# Designing an antibody against an iron-only hydrogenase system regulator

The target is an iron-only hydrogenase system regulator from Bacillota: MAQGIFVVGILVDDRANHGPEVQSVLTRFGSTILSRNGIPDPTRSRGIITVTMQSEREDSEKLAAELQGIEGVRARVIHLGDALN

The starting antibody Fv, numbered sequentially along each chain, is: VH: QVQLVESGPGLVQPSQSLSITCTVSGFLLKFYSIHWVRQSPGKGLEWLGVIKRKGKTYYNAAFISRLSITKDNSKSQVFFKMNSLQPNDTAVYYCDRFLKGFNALAYWGQGTLVTVSA VL: DVLMTQSPLSLPVSLGDQASISCRSSQTLLHSDGNTYLEWYLQKPGQSPKLLIYKASNRFYGVPDRFSGSGSGTDFTLKISRVEAEDLGVYYCFQTVTDRLTFGGGTKLEIK

Structure prediction before any mutation:
């Protein structure tokens, strides 16, 4: 019960400028990340990233805070359920 | 974990220079602005200046003639130097990590007390 | 510089009370990007300030929902719906709308 499954949705404006910082943050949380997937939007000026985590809720919230601290980045966390067996 | 630690001399004689090193961990310095703020009983909180992520600096006009902020991204260190200290420069000095998405000083060091002898 | 004025200077409360702290600025904190750059911080004894509220009304991570920020333009309020012992300390409002950051003088929240 200490761990859960979370999805973090991330929108990155001005991907060329802010993408490296976003990747730096994701790397710092890498031990809790099960997968990540990214696509450019149709204009290719922005990035859309989804991250699946197995972690305590606090860790998913810390990741979201670091991401939202980046200019042009929005992040939302969805709790999917308890950690998988 | 995000951490900033100020290391300074403690005691400074009048008219001498102050040097403080801010050592950061848990993030890459190259991506963030670092602000300097001091807190004293008489003046409260005062903003001193900022070094932007790409190295450009802006200083409070009241301190610009005697303040220099530099950094070394590879060492994760920011260097604060202030010349010509006087007793009213006695304060706790902080380095602060600014997060642009919040437009706020989201992470503070513990501060270092600098006393300028009377 | 933008002058930041807090009131009251000291606010004695009983645990469980609602508390309300005021901050006024000498000019609007509304930025041309549509954001209002007013922050609230709590400094507990022996600690550095901790961010509570950013952009006037948004709680920072880990901040309990009993804290709320409101106001616009030049008038701002921080409310604590039910004061707990861990809420005691000095509250500061900051403005970050201009290049030179300026700060309120603080409001001490203490047990009466």
């Amino acid at each position: 019960m200490a761990q859960g499954i979370f999805v973090v949705g991330i929108l990155v404006d001005d991907r060329a400028n802010h993408g490296p910082e976003v990747q730096s943050v994701l790397t710092r949380f890498g031990s809790t990340i099960l997968s990540r997937n990214g696509i450019p939007d149709p204009t290719r000026s922005r990035g859309i990233i989804t991250v699946t985590m197995q972690s305590e809720r606090e860790d998913s919230e810390k990741l979201a805070a670091e991401l939202q601290g980046i200019e042009g980045v929005r992040a939302r966390v969805i709790h999917l359920g308890d950690a998988l067996n | 974990q995000v951490q900033l630690v100020e290391s300074g001399p403690g005691l400074v004689q009048p008219s001498q220079s102050l040097s403080i090193t801010c050592t950061v961990s848990g993030f890459l310095l190259k991506f963030y602005s670092i602000h300097w703020v001091r807190q004293s009983p008489g003046k409260g909180l005062e903003w001193l200046g900022v070094i932007k992520r790409k190295g450009k600096t802006y200083y409070n006009a009241a301190f610009i003639s005697r303040l220099s902020i530099t950094k070394d991204n590879s060492k994760s260190q920011v260097f604060f130097k202030m010349n010509s200290l006087q007793p009213n420069d006695t304060a706790v000095y902080y380095c602060d990590r600014f997060l642009k998405g919040f437009n706020a000083l989201a992470y503070w060091g513990q501060g270092t007390l600098v006393t300028v002898s009377a | 510089d933008v002058l930041m004025t807090q009131s009251p200077l000291s606010l004695p409360v009983s645990l469980g009370d609602q508390a309300s702290i005021s901050c006024r600025s000498s000019q609007t904190l509304l930025h041309s990007d549509g954001n209002t750059y007013l922050e609230w911080y709590l400094q507990k004894p022996g600690q550095s300030p901790k961010l509570l509220i950013y952009k006037a009304s948004n709680r920072f991570y880990g901040v309990p929902d009993r804290f709320s920020g409101s106001g616009s333009g030049t008038d701002f309020t921080l409310k604590i719906s039910r004061v707990e012992a861990e809420d005691l300390g000095v509250y500061y409002c900051f403005q970050t709308v201009t290049d030179r950051l300026t700060f309120g003088g603080g409001t001490k929240l203490e047990i009466k």

Every structure and binding outcome here is computed, and none is measured.

## 1. G to A at H:101

In CDR-H3, H:G101 makes a backbone-to-backbone hydrogen bond with the target's G69. (H: and L: mark the antibody's heavy and light chains; unprefixed residues are the target's.) What does G to A do to affinity?

Predicted affinity drops sharply, and the complex cannot be modelled reliably. Even a methyl group may crowd this close approach or hinder a backbone shape that glycine allows.

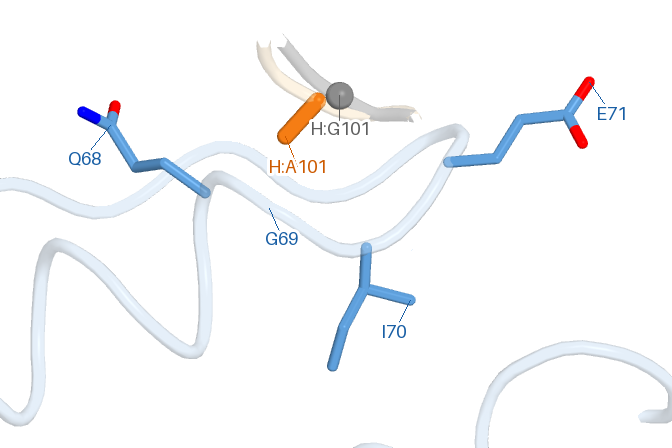
G to A at H:101, overlaid on the parent's pose near target Q68 to E71, with the old side chain gray, the new one orange and target residues blue. In every panel, a dashed line is a polar contact in that particular model; a bond that most other predictions lack is treated as absent in the text.

## 2. F to Y at H:31

In CDR-H1, H:F31 rests against the target's helical P20, E21 and S24. How does F to Y alter the interaction?

The predicted interaction is about the same, so the parent sequence stands. Tyrosine keeps E21 and S24 but loses P20, and H:Y32 stops leaning on E21. The ring probably preserves what matters most.

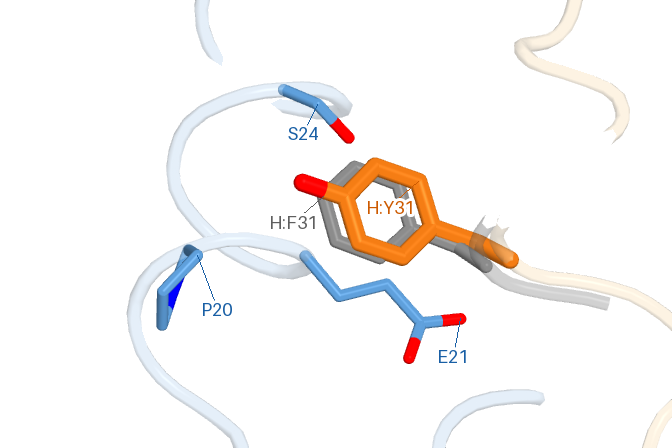
F to Y at H:31, with target P20, E21 and S24.

## 3. R to H at H:97

In CDR-H3, H:R97 forms a salt bridge with E66 but sits near the like-charged R28. What follows from R to H?

Predicted binding is greatly reduced, and no dependable pose emerges. Histidine is shorter and mostly neutral, so losing the bridge likely outweighs any relief from repulsion.

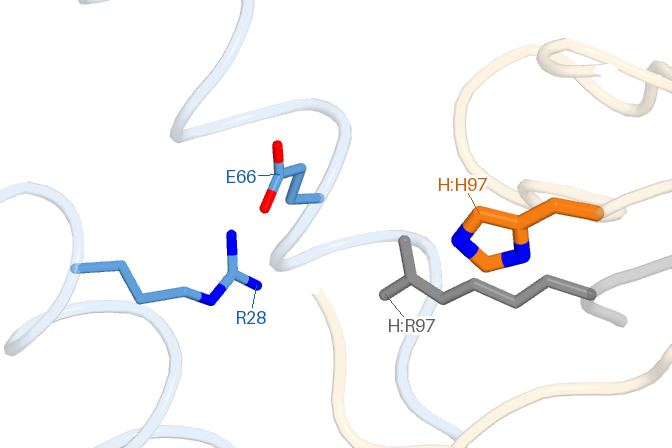
R to H at H:97, with target R28 and E66.

## 4. Y to L at L:61

In CDR-L2, L:Y61 lies against E61, A64 and A65 on a target helix. How would Y to L change the interaction?

It likely wouldn't change it much, by the prediction, and tyrosine stays. Leucine touches E61, K62 and A65, suggesting that an aliphatic side chain can also cover this patch.

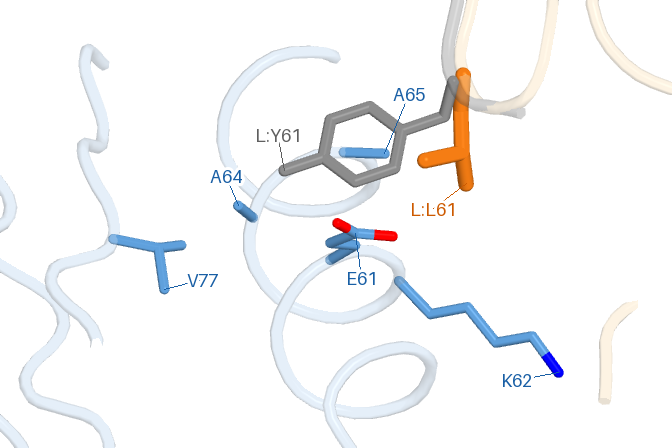
Y to L at L:61, with target E61, K62, A64, A65 and V77.

## 5. Y to D at H:107

In CDR-H3, H:Y107 hydrogen-bonds to E66. What's the verdict on Y to D?

Favorable: predicted binding is stronger, and this variant becomes the parent sequence. Aspartate makes no lasting contact with the target, so the contacts leave the gain unexplained.

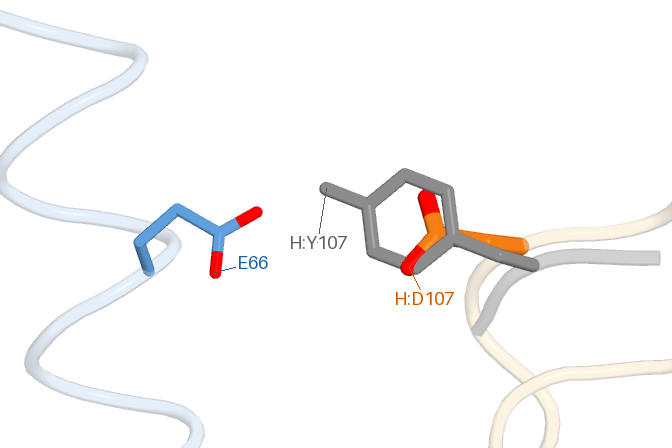
Y to D at H:107, with target E66.

## 6. Mutations at H:99, H:101 and H:102

H:L99 touches G69, H:G101 bonds to its backbone, and H:F102 covers A65, Q68 and G69. What happens to affinity with L to V at position 99, G to D at position 101 and F to V at position 102?

Predicted affinity falls steeply, and the antibody's placement becomes uncertain. Losing the glycine could suffice, given trial 1, but the three effects cannot be separated.

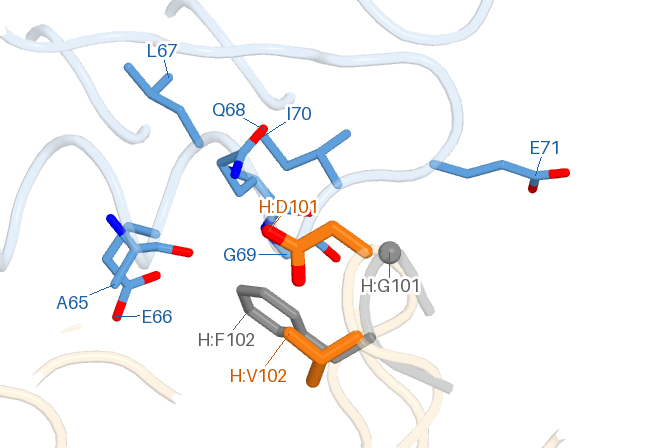
G to D at H:101 and F to V at H:102, overlaid on the parent's pose near target A65 to E71.

## 7. L to Y at H:99

The parent sequence still has H:L99 against G69. How does L to Y alter the interaction?

The predicted interaction is diminished. Tyrosine keeps the G69 contact and adds a hydrogen bond to E66, but its rigid ring and polar tip may fit poorly here. An extra bond does not guarantee a gain.

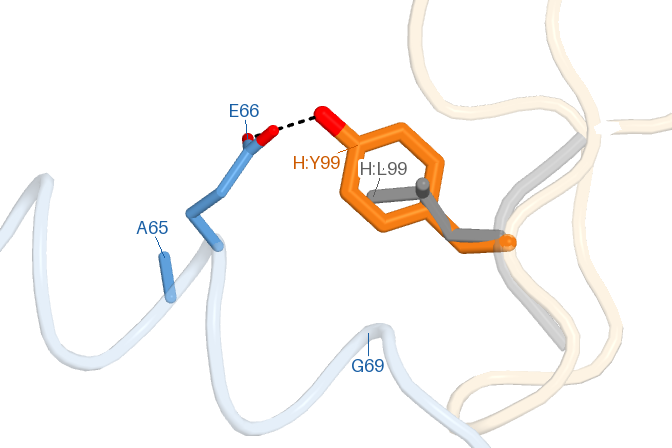
L to Y at H:99, with target A65, E66 and G69.

## 8. F to A at H:31

H:F31 spans P20, E21 and S24. What is the consequence of F to A?

Predicted binding is much reduced, with no trustworthy model of the complex. A methyl group presumably cannot replace the broad surface that either aromatic ring offers this helix.

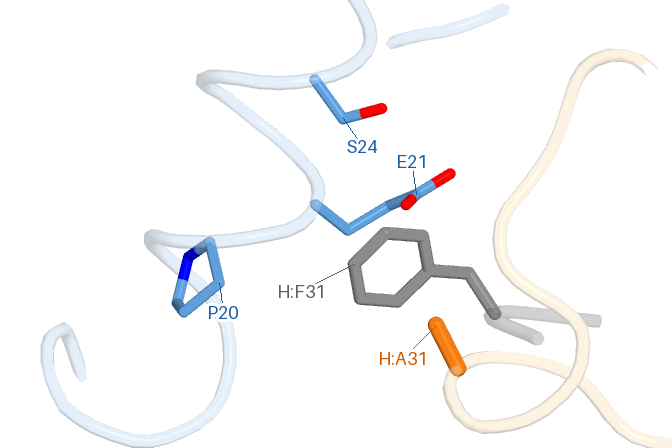
F to A at H:31, with target P20, E21 and S24.

## 9. Mutations at H:28, H:99 and L:101

H:L28 in CDR-H1 only grazes S24 and R28, H:L99 touches G69, and L:L101 in CDR-L3 has no stable target contact. How would L to P at H:28, L to M at H:99 and L to H at L:101 change the interaction?

They are predicted to strengthen it, and all three enter the parent sequence. H:P28 settles against R28, H:M99 reaches both E66 and G69, and L:H101 still makes no lasting contact. Proline may steady its loop and flexible methionine may fit more snugly, but no single mutation can take the credit.

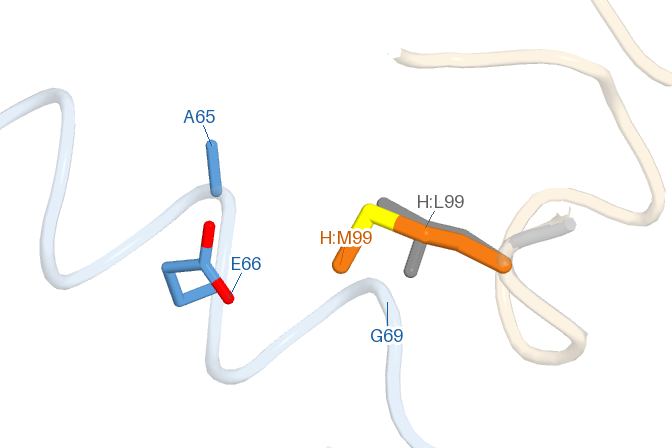
L to M at H:99, with target A65, E66 and G69.

## 10. G to K at H:101

H:G101 retains its backbone bond with G69. What's the verdict on G to K?

Unfavorable: predicted binding is far weaker, and the pose is unresolved. Lysine might seem suited to an acidic neighborhood, but a site that rejects alanine probably has no room for it.

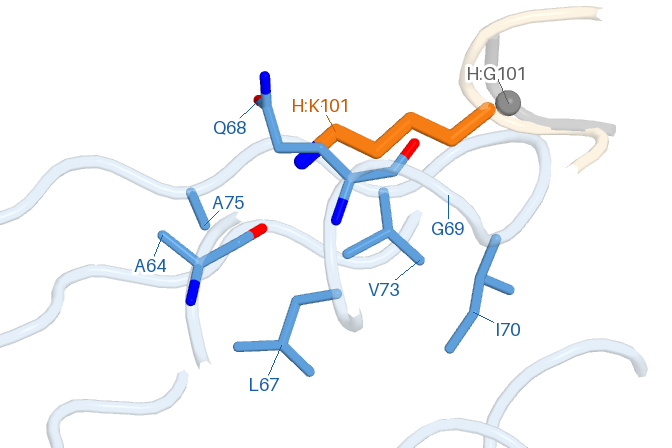
G to K at H:101, overlaid on the parent's pose near target L67, Q68, G69 and I70.

## 11. M to R at H:99

H:M99 lies against E66 and G69. What does M to R do to affinity?

It lowers predicted affinity greatly. Arginine forms a salt bridge with E66, but the G69 contact is gone and the antibody sits differently. The charge may be hard to accommodate in the original arrangement.

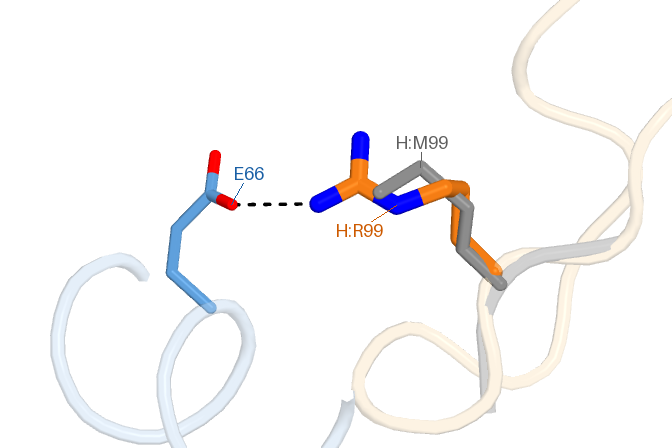
M to R at H:99, with the parent overlaid on the new pose near target E66.

## 12. Mutations at H:28, H:97 and L:61

H:P28 touches R28, and H:R97 bridges to E66 near R28. L:Y61 now contacts A64 and A65 and hydrogen-bonds to Q68. How do P to S at H:28, R to Y at H:97 and Y to F at L:61 alter the interaction?

The predicted interaction is severely diminished, leaving no credible pose. Removing the salt bridge is a plausible cause, as in trial 3, though the other mutations may contribute.

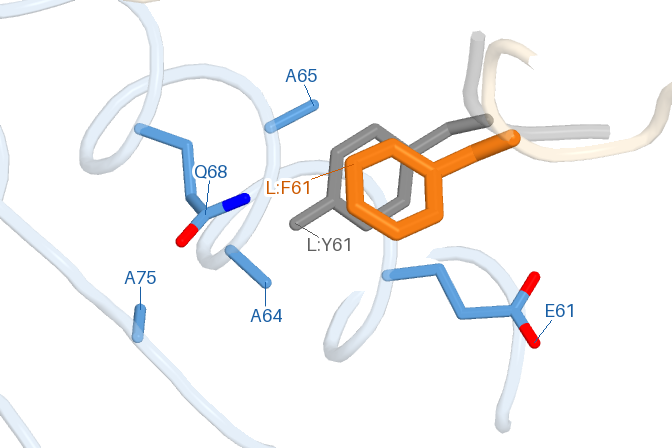
Y to F at L:61, overlaid on the parent's pose near target E61, A64, A65 and Q68.

## 13. M to N at H:99

H:M99 still covers E66 and G69. What follows from M to N?

Predicted binding is far weaker, and the complex is poorly defined. Asparagine is short and polar. Together with tyrosine and arginine, it suggests that this site prefers a flexible, nonpolar side chain.

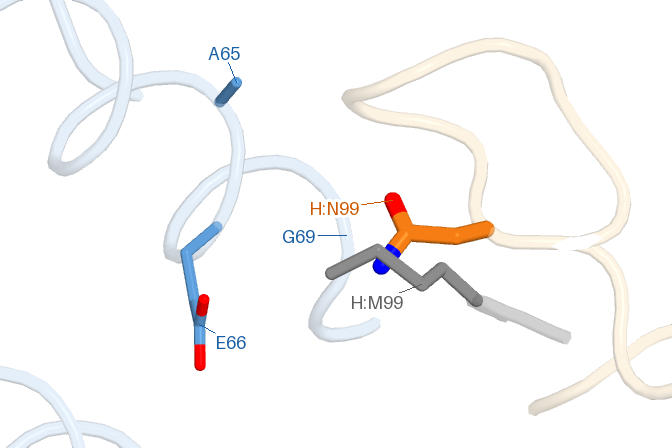
M to N at H:99, with target A65, E66 and G69.

## 14. F to L at H:31

H:F31 remains against P20, E21 and S24. How would F to L change the interaction?

It would weaken it greatly, by the prediction. Leucine touches only E21. Since tyrosine is tolerated while leucine and alanine are not, the site seems to need a broad, flat ring more than hydrophobicity alone.

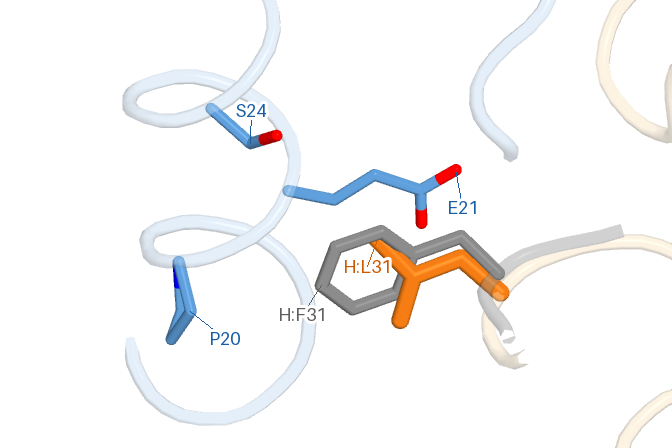
F to L at H:31, with target P20, E21 and S24.

## 15. Mutations at H:28, H:101 and L:61

H:P28 meets R28, H:G101 bonds to G69, and L:Y61 contacts A64, A65 and Q68. What's the verdict on P to Y at H:28, G to T at H:101 and Y to S at L:61?

Unfavorable: predicted binding is much weaker, with no convincing placement. Branched threonine at the glycine site is a likely culprit, although this trial does not isolate it.

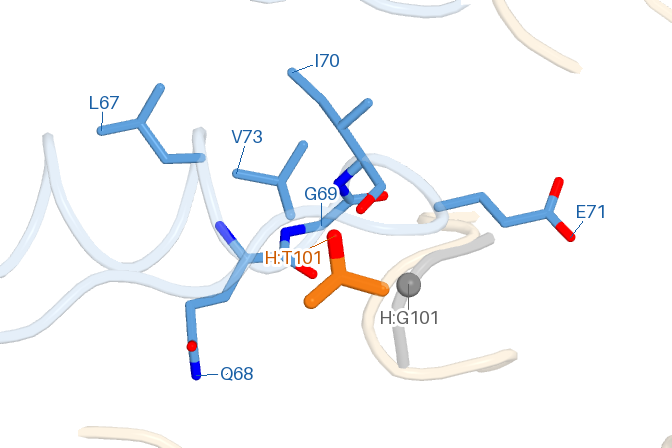
G to T at H:101, overlaid on the parent's pose near target L67 to E71.

## 16. G to A at H:101

The parent sequence has gained four mutations since trial 1, and H:G101 still bonds to G69. What does G to A do to affinity now?

Predicted affinity again drops sharply, and the pose is unreliable. The gains elsewhere apparently do not ease the need for glycine.

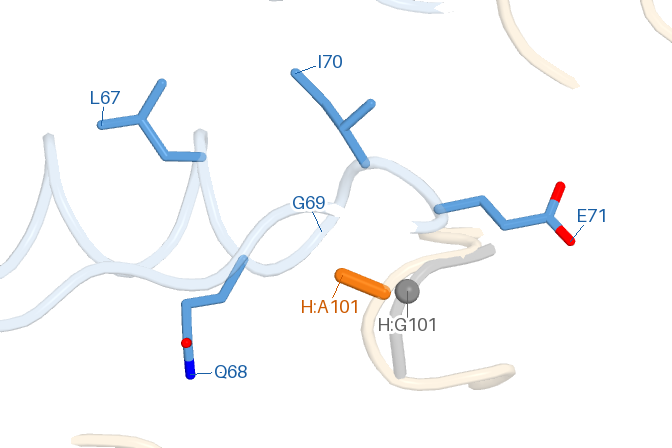
G to A at H:101, overlaid on the parent's pose near target L67 to E71.

## 17. F to Y at H:102

In CDR-H3, H:F102 lies over A65, Q68 and G69. How does F to Y alter the interaction?

The predicted interaction is enhanced, and the mutation is kept. Tyrosine holds on to Q68 and G69 and hydrogen-bonds to the backbone of A65, likely anchoring a ring that already fits. Meanwhile, L:Y61 gains contact with E61 and loses its bond to Q68.

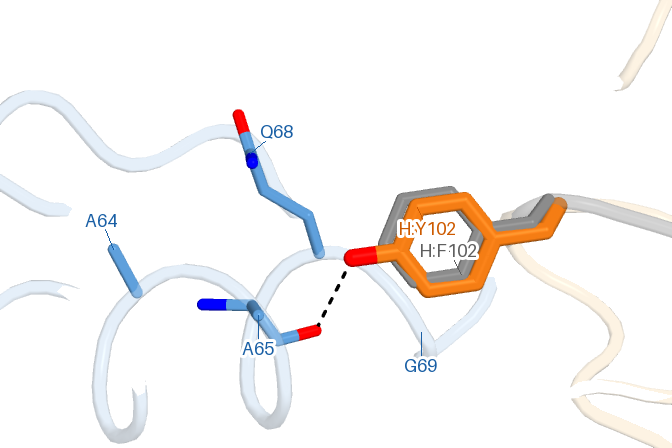
F to Y at H:102, with target A64, A65, Q68 and G69.

## What this target wants from a binder

The best design carries H:P28, H:M99, H:Y102, H:D107 and L:H101, and is predicted to bind far better than the start. Its sequence is: VH: QVQLVESGPGLVQPSQSLSITCTVSGFPLKFYSIHWVRQSPGKGLEWLGVIKRKGKTYYNAAFISRLSITKDNSKSQVFFKMNSLQPNDTAVYYCDRFMKGYNALADWGQGTLVTVSA VL: DVLMTQSPLSLPVSLGDQASISCRSSQTLLHSDGNTYLEWYLQKPGQSPKLLIYKASNRFYGVPDRFSGSGSGTDFTLKISRVEAEDLGVYYCFQTVTDRHTFGGGTKLEIK

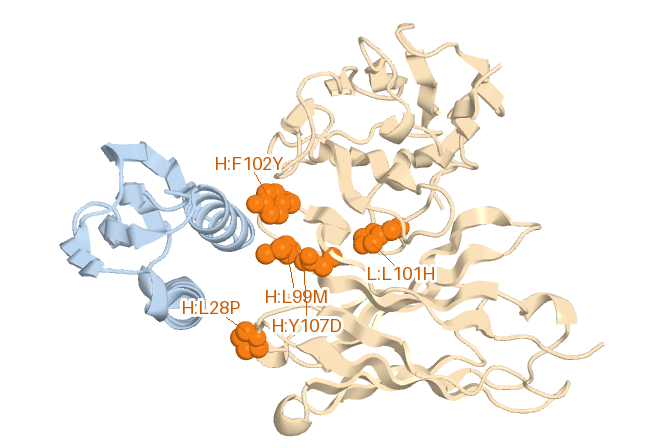
The final complex, with the target pale blue, the binder pale orange and side chains that differ from the start as orange spheres.

The predictions favor a CDR-H3 fitted closely to the target's helix end at G69, where H:K100 and H:G101 make backbone hydrogen bonds. They favor glycine at H:101, arginine at H:97 to pair with E66, nonpolar methionine or leucine at H:99, and tyrosine at H:102 to reach the A65 backbone. Aspartate is preferred to tyrosine at H:107, for reasons the contacts do not reveal.

On the other helix, the predictions favor an aromatic ring at H:31 over the patch around E21 and S24. The H:R53 salt bridge to E21 and the H:G26 backbone bond to R28 persist, though neither is tested by mutation. L:61 accepts tyrosine or leucine.

The predictions disfavor adding a side chain at H:101, removing the ring at H:31 or the charge at H:97, and placing polar or charged groups at H:99, even ones that bond to E66.